# A Nanobody Against the Pam3 Plug gp18 Domain

How do you hold on to a surface that mixes greasy side chains, acidic groups and exposed backbone? The greasy parts want cover, while any polar group you bury needs a partner to replace its water. That is the problem posed by our target, a cyanophage baseplate Pam3 plug gp18 domain-containing protein from Halobacteriales.

Here is the target sequence: MTVETIPIPTEKAKRKEPIRLETTELDAWPGHRFEIRFDWNGQLDRWVLRLTHVETGREFVRAPACLMREYALDPYVTFVLFDPANQAERVTPENLGDGVELGVFPGPGGGS

And here is the starting nanobody: EVQLVESGGGLVQPGGSLRLSCTASGMISSIPMMGWYRQAPGNQRELAATIFSGGGTYYADSVKGRFTISRDKNTVYLQMNSLKPEDTAVYYCHLFGLTSSGPPYNYWGQGTQVTVSS

The two are predicted to dock like this:
């Protein structure tokens, strides 16, 4: 299951503006789309990640955006934030989409 | 604590194949991510391939289609086919893991040399 990366608008990230993205349909789940939201929380000094199944409106994830964490939307897909260069310590406005990548792959999260 | 044991490096001719393996031992409750980084002389360490516990795989563009990462519990494998001189590097096993008693941590192997030369 190859991880597909989702482009993030780095200009919005750097400005701490709300980011709203939607997946294209994955071959494994035709007819299913997922909304991805990043909202900067200045009190926490963190991005908050929200992941929603578009067709049902169900929000599966509302959590701080952490590196190397799998965000499962069972049974459909798993999202992961990772830094291929392994240089980042956390997800920041400066590195979200610019070093830190959002990946998605079909299937349940690692906890099967 | 956590120990990584790497094997499978060596000298091969261009076009050849090698299979690296790395086994994590010690008290690890979960390993969300395992993979291989490589470092050629004079260069920065770079990701070659990684596999997440959910089965997602990621490859650097320079190795895509030639390398295959796979995982069996706490052992990660890198099948390297169609090797080129530019694949010459020290390959480091990497894992991101959780123990029952501490925060998640990055663990690194000692490195294994891969040399592709005629």
């Amino acid at each position: 299951m190859t991880v597909e990366t989702i482009p993030i608008p780095t200009e919005k990230a750097k400005r701490k503006e709300p980011i709203r993205l939607e997946t294209t349909e994955l071959d494994a789940w035709p007819g299913h789309r997922f909304e991805i939201r990043f909202d900067w929380n200045g009190q926490l000094d963190r991005w908050v990640l929200r992941l929603t199944h578009v067709e049902t409106g169900r929000e599966f994830v509302r959590a701080p955006a952490c590196l190397m964490r799998e965000y499962a939307l069972d049974p459909y897909v798993t999202f992961v934030l990772f830094d291929p260069a392994n240089q980042a310590e956390r997800v920041t406005p400066e590195n979200l989409g610019d070093g830190v990548e959002l990946g998605v792959f079909p299937g349940p999260g690692g906890g099967s | 604590e956590v120990q990584l044991v790497e094997s499978g490096g060596g000298l091969v001719q261009p076009g050849g194949s090698l299979r690296l393996s790395c086994t994590a031992s010690g008290m690890i409750s979960s390993i969300p991510m395992m993979g291989w980084y490589r470092q050629a002389p004079g260069n920065q360490r770079e990701l070659a391939a990684t596999i997440f516990s959910g089965g997602g795989t990621y490859y650097a563009d320079s190795v895509k289609g030639r390398f295959t990462i796979s995982r069996d519990k706490n052992t990660v494998y890198l099948q390297m086919n169609s090797l080129k001189p530019e694949d010459t590097a020290v390959y480091y096993c990497h894992l991101f893991g959780l123990t029952s008693s501490g925060p998640p941590y990055n663990y690194w192997g000692q490195g294994t040399q891969v040399t592709v030369s005629s």

Numbering runs straight along each chain, with no antibody scheme. Every structure and outcome here is a model's prediction, and none is a laboratory measurement. At each step, a script makes swaps in the working design, the best so far, and we compare the two.

## CDR2 and the flanking loops

The first step takes the binder's Gly54 to Tyr and Tyr58 to Glu, both in CDR2. Gly54 hydrogen-bonds through its backbone to target Glu70, and Tyr58 rests on target Phe82 and Pro84. This variant is predicted to be a far weaker binder, and the model cannot place it reliably. A charge probably suits that greasy patch poorly, though either swap could be responsible.

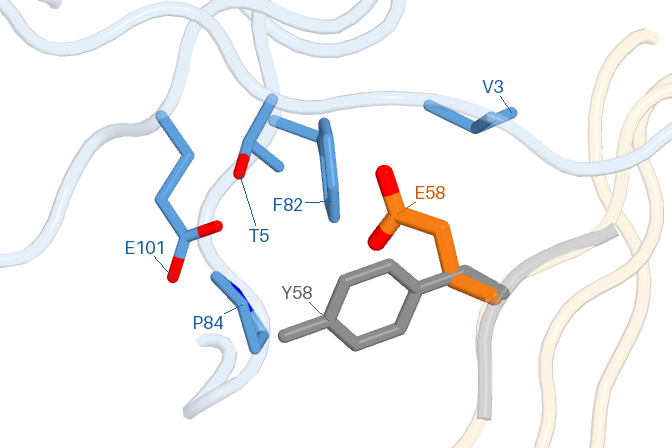
Tyr58 to Glu, overlaid on the earlier pose near target Phe82 and Pro84, with the old side chain gray, the new one orange and target residues blue. These views use one predicted model apiece and draw its polar contacts as dashes; the text goes by what most predictions agree on, which may be fewer bonds.

Next come Gly54 to Pro, again facing target Glu70, and Phe96 to Trp, where CDR3 meets target Met68. With these introduced, predicted affinity falls steeply, and the docking becomes uncertain. Proline has no backbone NH to donate and tryptophan needs extra room, so both are suspects.

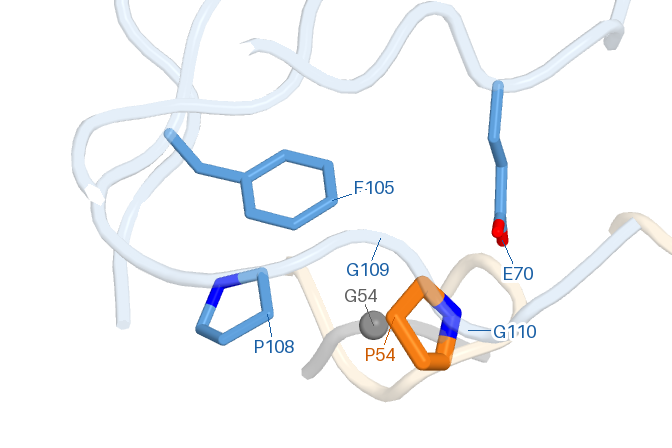
Gly54 to Pro, with target Glu70 and Phe105.

Now we take Ser53 to Ala, removing a CDR2 hydroxyl that hydrogen-bonds to target Glu70. By the model's reckoning, this variant binds far more weakly, with no dependable placement. The starting design may rely on that bond.

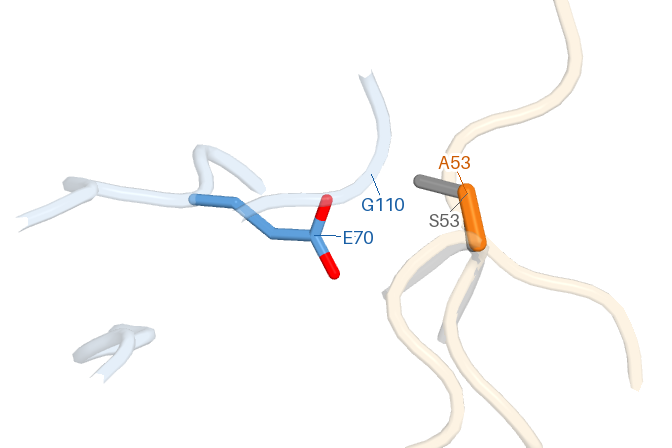
Ser53 to Ala, overlaid on the earlier pose beside target Glu70.

In CDR1, we swap Pro32 to Leu; the proline only grazes target Met68 and Glu70. Introduced here, leucine is a large predicted setback, leaving the complex ill-defined. Such faint contacts don't explain the loss.

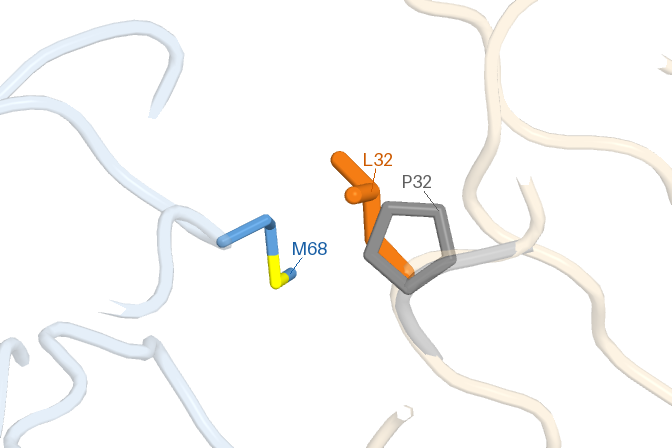
Pro32 to Leu, overlaid on the earlier pose near target Met68.

We pair Ser53 to Ala with Tyr58 to His, changing partners of target Glu70 and of target Phe82 and Pro84. Honestly, the prediction looks like a long step backward, with no trustworthy arrangement. Ala53 alone does the same, so we learn little about histidine.

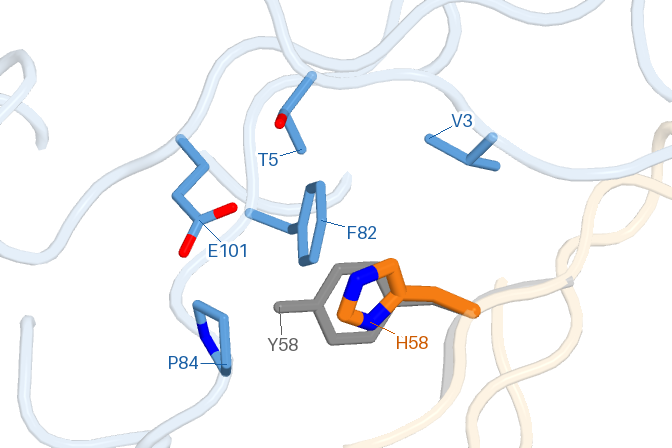
Tyr58 to His, overlaid on the earlier pose near target Phe82 and Pro84.

## The rim and the aromatic contacts

Consider Ser30 to Arg, at a CDR1 position with no lasting target contact. Carrying arginine, the binder is expected to bind worse, and its position is unresolved. The contacts offer no explanation.

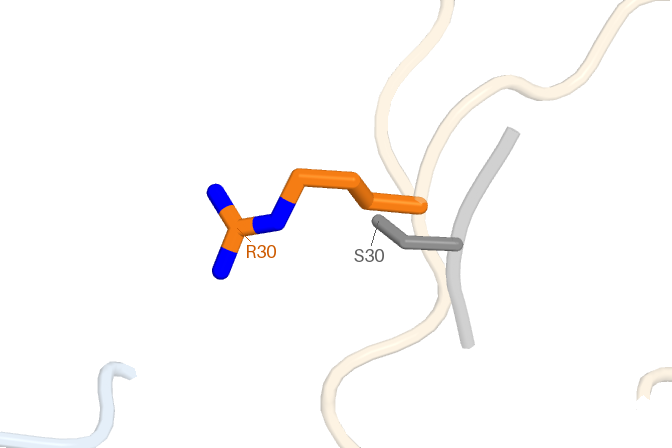
Ser30 to Arg, with no target residue near enough to draw.

This step combines Tyr58 to Gly with Phe96 to Tyr. The old rings cover target Phe82 and Pro84, and target Met68, respectively. The variant is a much weaker predicted binder, and the model settles on no pose. Deleting a whole ring seems the likelier cause, but the swaps aren't separated.

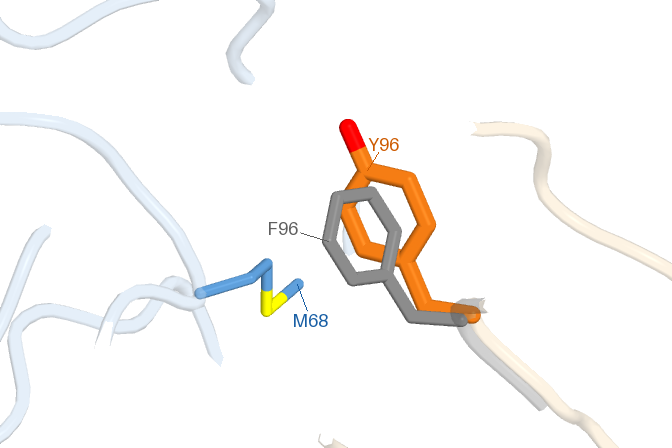
Phe96 to Tyr, overlaid on the earlier pose beside target Met68.

Then we try Phe52 to Val with Gly54 to Ala. Phe52, in CDR2, nestles among target Val3, Val80, Phe82 and Phe105, while Gly54 bonds to target Glu70. With both introduced, computed affinity drops sharply and the pose is doubtful. Valine may underfill the patch, or alanine may strain the turn.

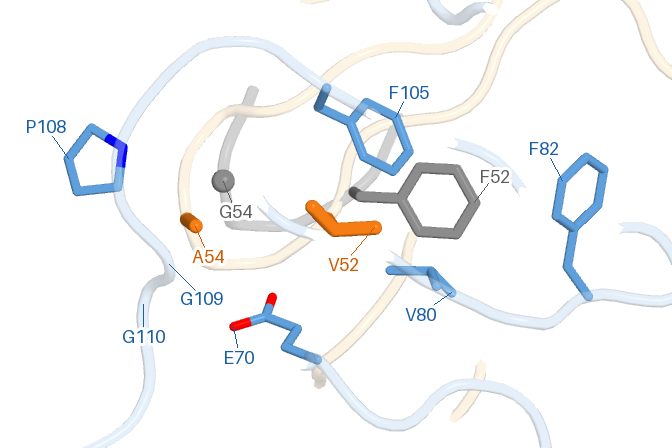
Phe52 to Val and Gly54 to Ala, with target Glu70, Val80, Phe82 and Phe105.

Now take Gly56 to Val and Asn106 to Gln. The CDR2 glycine brushes target Met1, Val3 and Phe105, and the CDR3 asparagine brushes target Asn86. By the model's reckoning, binding is far weaker, with no clear docking. Glycine may permit a backbone shape that valine resists, although glutamine could contribute.

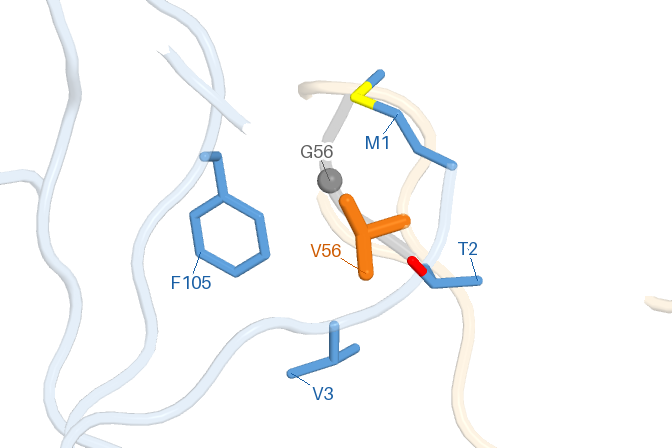
Gly56 to Val, with target Met1, Val3 and Phe105.

What about Asn106 to Gly alone, at that glancing contact with target Asn86? It is a predicted setback, again without a reliable complex. So light a contact hardly accounts for it; perhaps CDR3 becomes too flexible.

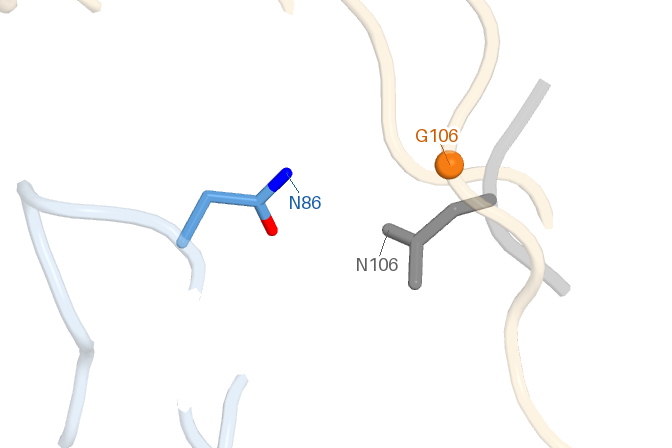
Asn106 to Gly, beside target Asn86.

## Facing Glu70, Met68 and the target's N-terminus

Here we combine Ser53 to Ala with Phe96 to Tyr, at the binder's contacts with target Glu70 and Met68, respectively. Honestly, this looks like a large improvement in predicted binding, and it becomes the working design. Ala53 bonds to target Glu70 through its backbone, and Tyr96 lies against target Met68.

Remember that Ala53 alone fares badly, so adding Tyr96 makes the difference on that background. We never see Tyr96 alone, though, and the contacts don't reveal why its hydroxyl should matter.

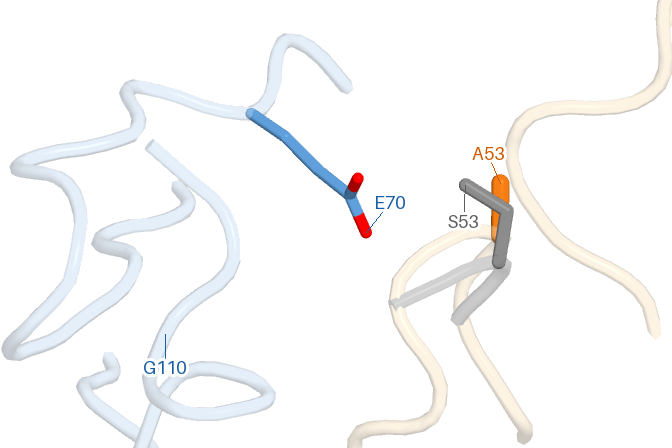
Ser53 to Ala, beside target Glu70 and Gly110.

Next is Thr57 to Ala, in CDR2. The threonine pairs backbone to backbone with target Met1 and Val3, and its side chain now also bonds to the Met1 backbone. Carrying alanine, the binder is predicted to bind better, so we keep it. The backbone pairing survives, and the binder's Phe52 gains contact with target Met68. Perhaps the smaller side chain lets the loop settle differently.

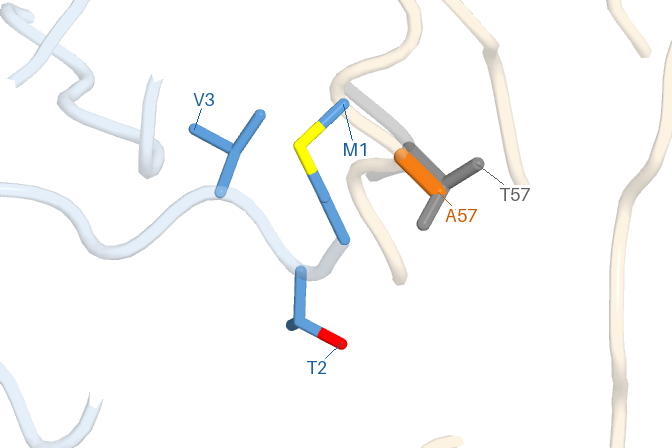
Thr57 to Ala, alongside target Met1, Thr2 and Val3.

We revisit Ser30 to Arg, where serine still has no regular target partner. This time the variant is about the same in predicted binding, and we keep serine. Arginine finds no steady partner either, so this position appears to offer little.

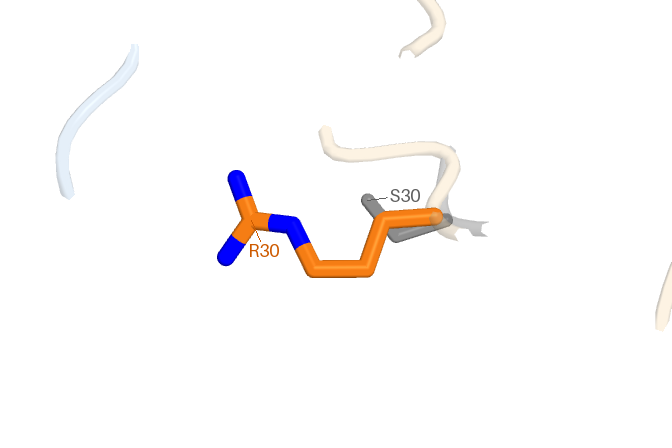
Ser30 to Arg, with no target residue within drawing range.

## The hydrophobic patch and its edges

Now we swap Tyr58 to Ser. In the working design, this tyrosine spans target Val3, Thr5, Phe82 and Pro84 and hydrogen-bonds to target Glu101. With serine introduced, predicted affinity plunges, and no convincing pose remains. A hydroxyl without the ring apparently cannot serve this patch.

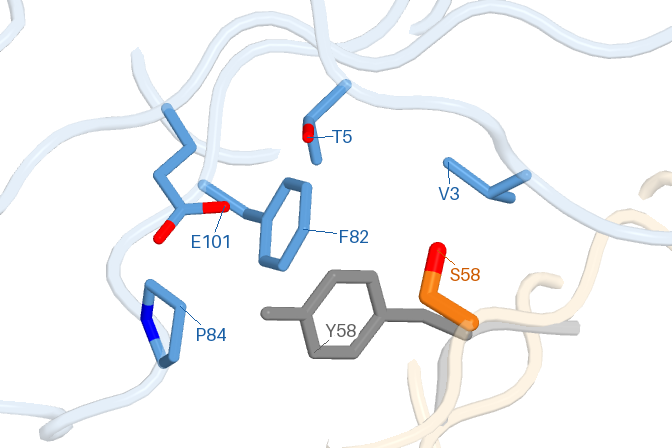
Tyr58 to Ser, overlaid on the earlier pose near target Val3, Phe82, Pro84 and Glu101.

Tyr58 to Phe is the complement, keeping the ring over those residues and removing the hydroxyl that reaches target Glu101. By the model's reckoning, it binds about as well, and tyrosine stays. Phenylalanine preserves the packing without the hydrogen bond. Together, these steps suggest that the ring does the work.

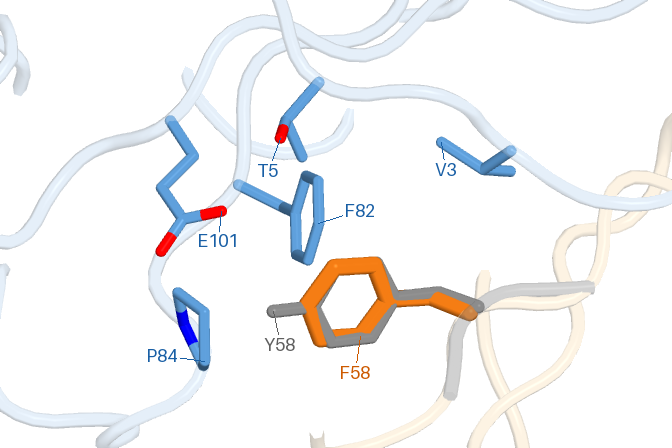
Tyr58 to Phe, with target Val3, Thr5, Phe82, Pro84 and Glu101.

We move to Phe52 to Met with Gly56 to Ala. Phe52 now contacts target Val3, Met68, Val80 and Phe82, and Gly56 skims target Met1, Val3 and Phe105. The pair is a major predicted setback, and the model loses confidence in the placement. Greasiness may not substitute for a flat ring, or position 56 may have no room for a side chain.

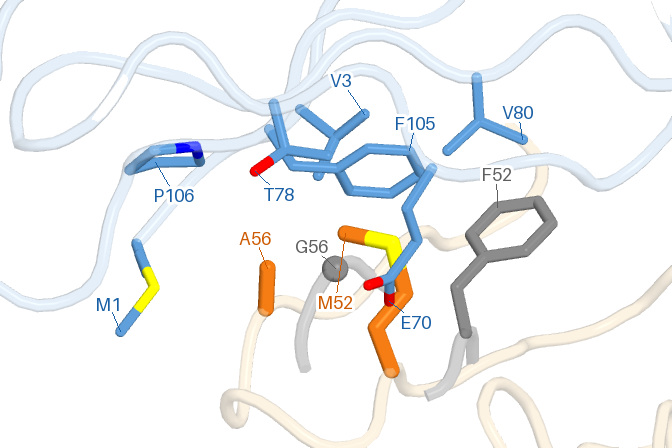
Phe52 to Met and Gly56 to Ala, with target Met1, Val3, Val80 and Phe105.

Next, Pro32 to Leu comes with Leu98 to Arg. The proline lightly touches target Met68 and Glu70, while Leu98, in CDR3, has no stable target contact. Honestly, the prediction looks like an improvement, and both swaps go forward. Leu32 settles against target Met68, Arg98 finds no steady partner, and the binder's Tyr58 loses its contacts with target Pro84 and Glu101.

Extra cover for that methionine is a plausible reason. But Leu32 alone harms the starting design, so any benefit presumably depends on Arg98 or the earlier swaps.

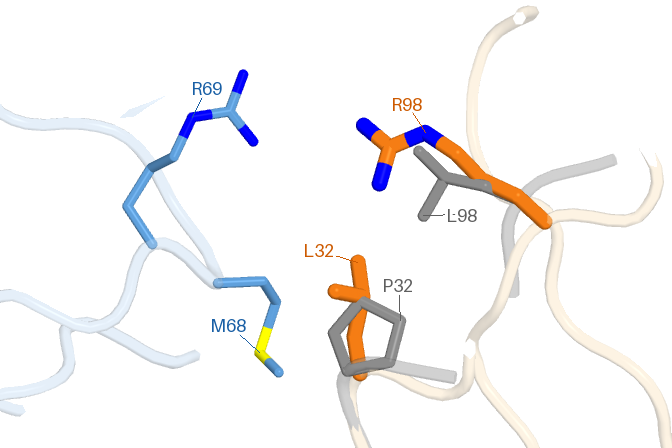
Pro32 to Leu and Leu98 to Arg, with target Met68 and Arg69.

Now come Gly55 to Tyr and Asn106 to Glu. The CDR2 glycine grazes target Met1 and Phe105, and the asparagine grazes target Asn86. Carrying both, the binder is expected to bind far worse. Yet Tyr55 leans on target Pro108, and Glu106 hydrogen-bonds to target Asn86. Those new contacts don't explain the loss; a strained turn or a poorly placed charge might.

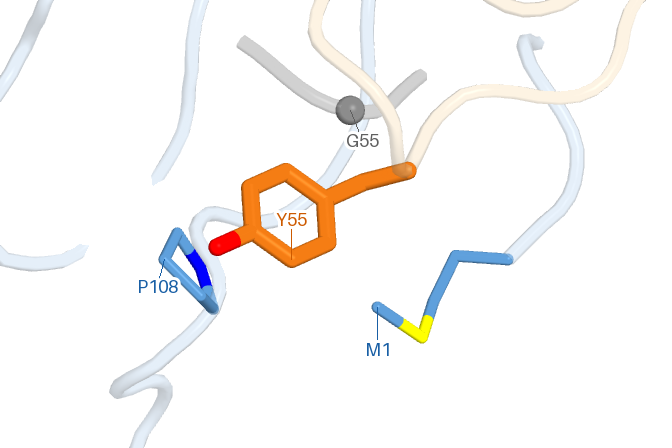
Gly55 to Tyr, with target Met1 and Pro108.

We take Leu32 to Pro together with Phe52 to His. Both old residues touch target Met68, and Phe52 also meets target Val3, Val80 and Phe82. This variant is a far weaker predicted binder, with no secure docking. Histidine is probably too polar for that patch, though losing the leucine may also cost something.

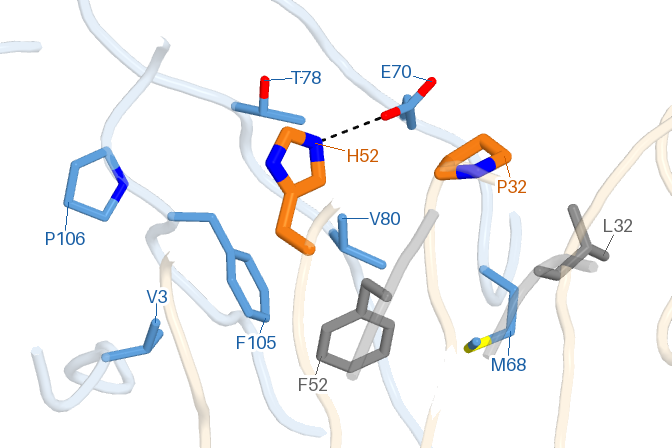
Phe52 to His and Leu32 to Pro, with target Val3, Met68, Val80 and Phe105.

## What this target wants

The best design carries Pro32 to Leu, Ser53 to Ala, Thr57 to Ala, Phe96 to Tyr and Leu98 to Arg. It is predicted to bind far better than the start, through a confidently modelled interface.

Here is its sequence: EVQLVESGGGLVQPGGSLRLSCTASGMISSILMMGWYRQAPGNQRELAATIFAGGGAYYADSVKGRFTISRDKNTVYLQMNSLKPEDTAVYYCHLYGRTSSGPPYNYWGQGTQVTVSS

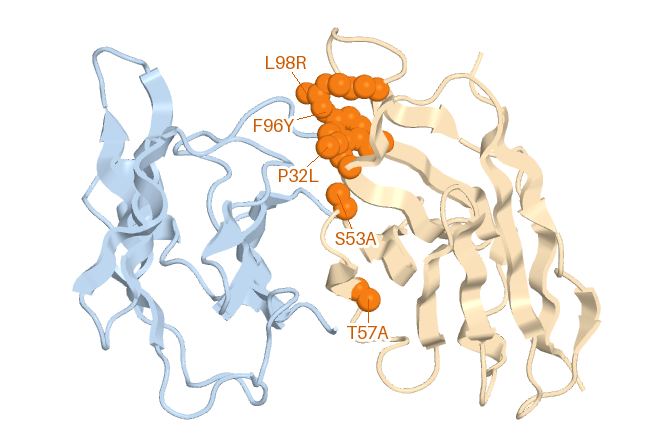
The final complex, with the target pale blue, the binder pale orange and side chains that differ from the start as orange spheres.

The predictions favor aromatic cover for the target's Val3, Val80 and Phe82, supplied by the binder's Phe52 and by tyrosine or phenylalanine at 58. They favor surrounding target Met68 with the binder's Leu32, Met33, Phe52 and Tyr96. In the framework, which no step alters, Tyr37 bonds to the backbone of target Pro84 and touches target Asn86, while Leu47 rests on that proline.

Much of the modelled polar recognition comes from backbone. The binder's Ala53 and Gly54 address target Glu70, and its Ala57 pairs with target Met1 and Val3, so small side chains suffice, with Ala53 favored only alongside Tyr96.

The predictions argue against losing the ring at binder position 58 or replacing Asn106. They also discourage replacing Phe52 or the glycines at 54 to 56, although those swaps always come with a companion. And avoid judging a swap by one background, because its predicted effect on this target can depend on the rest of the binder.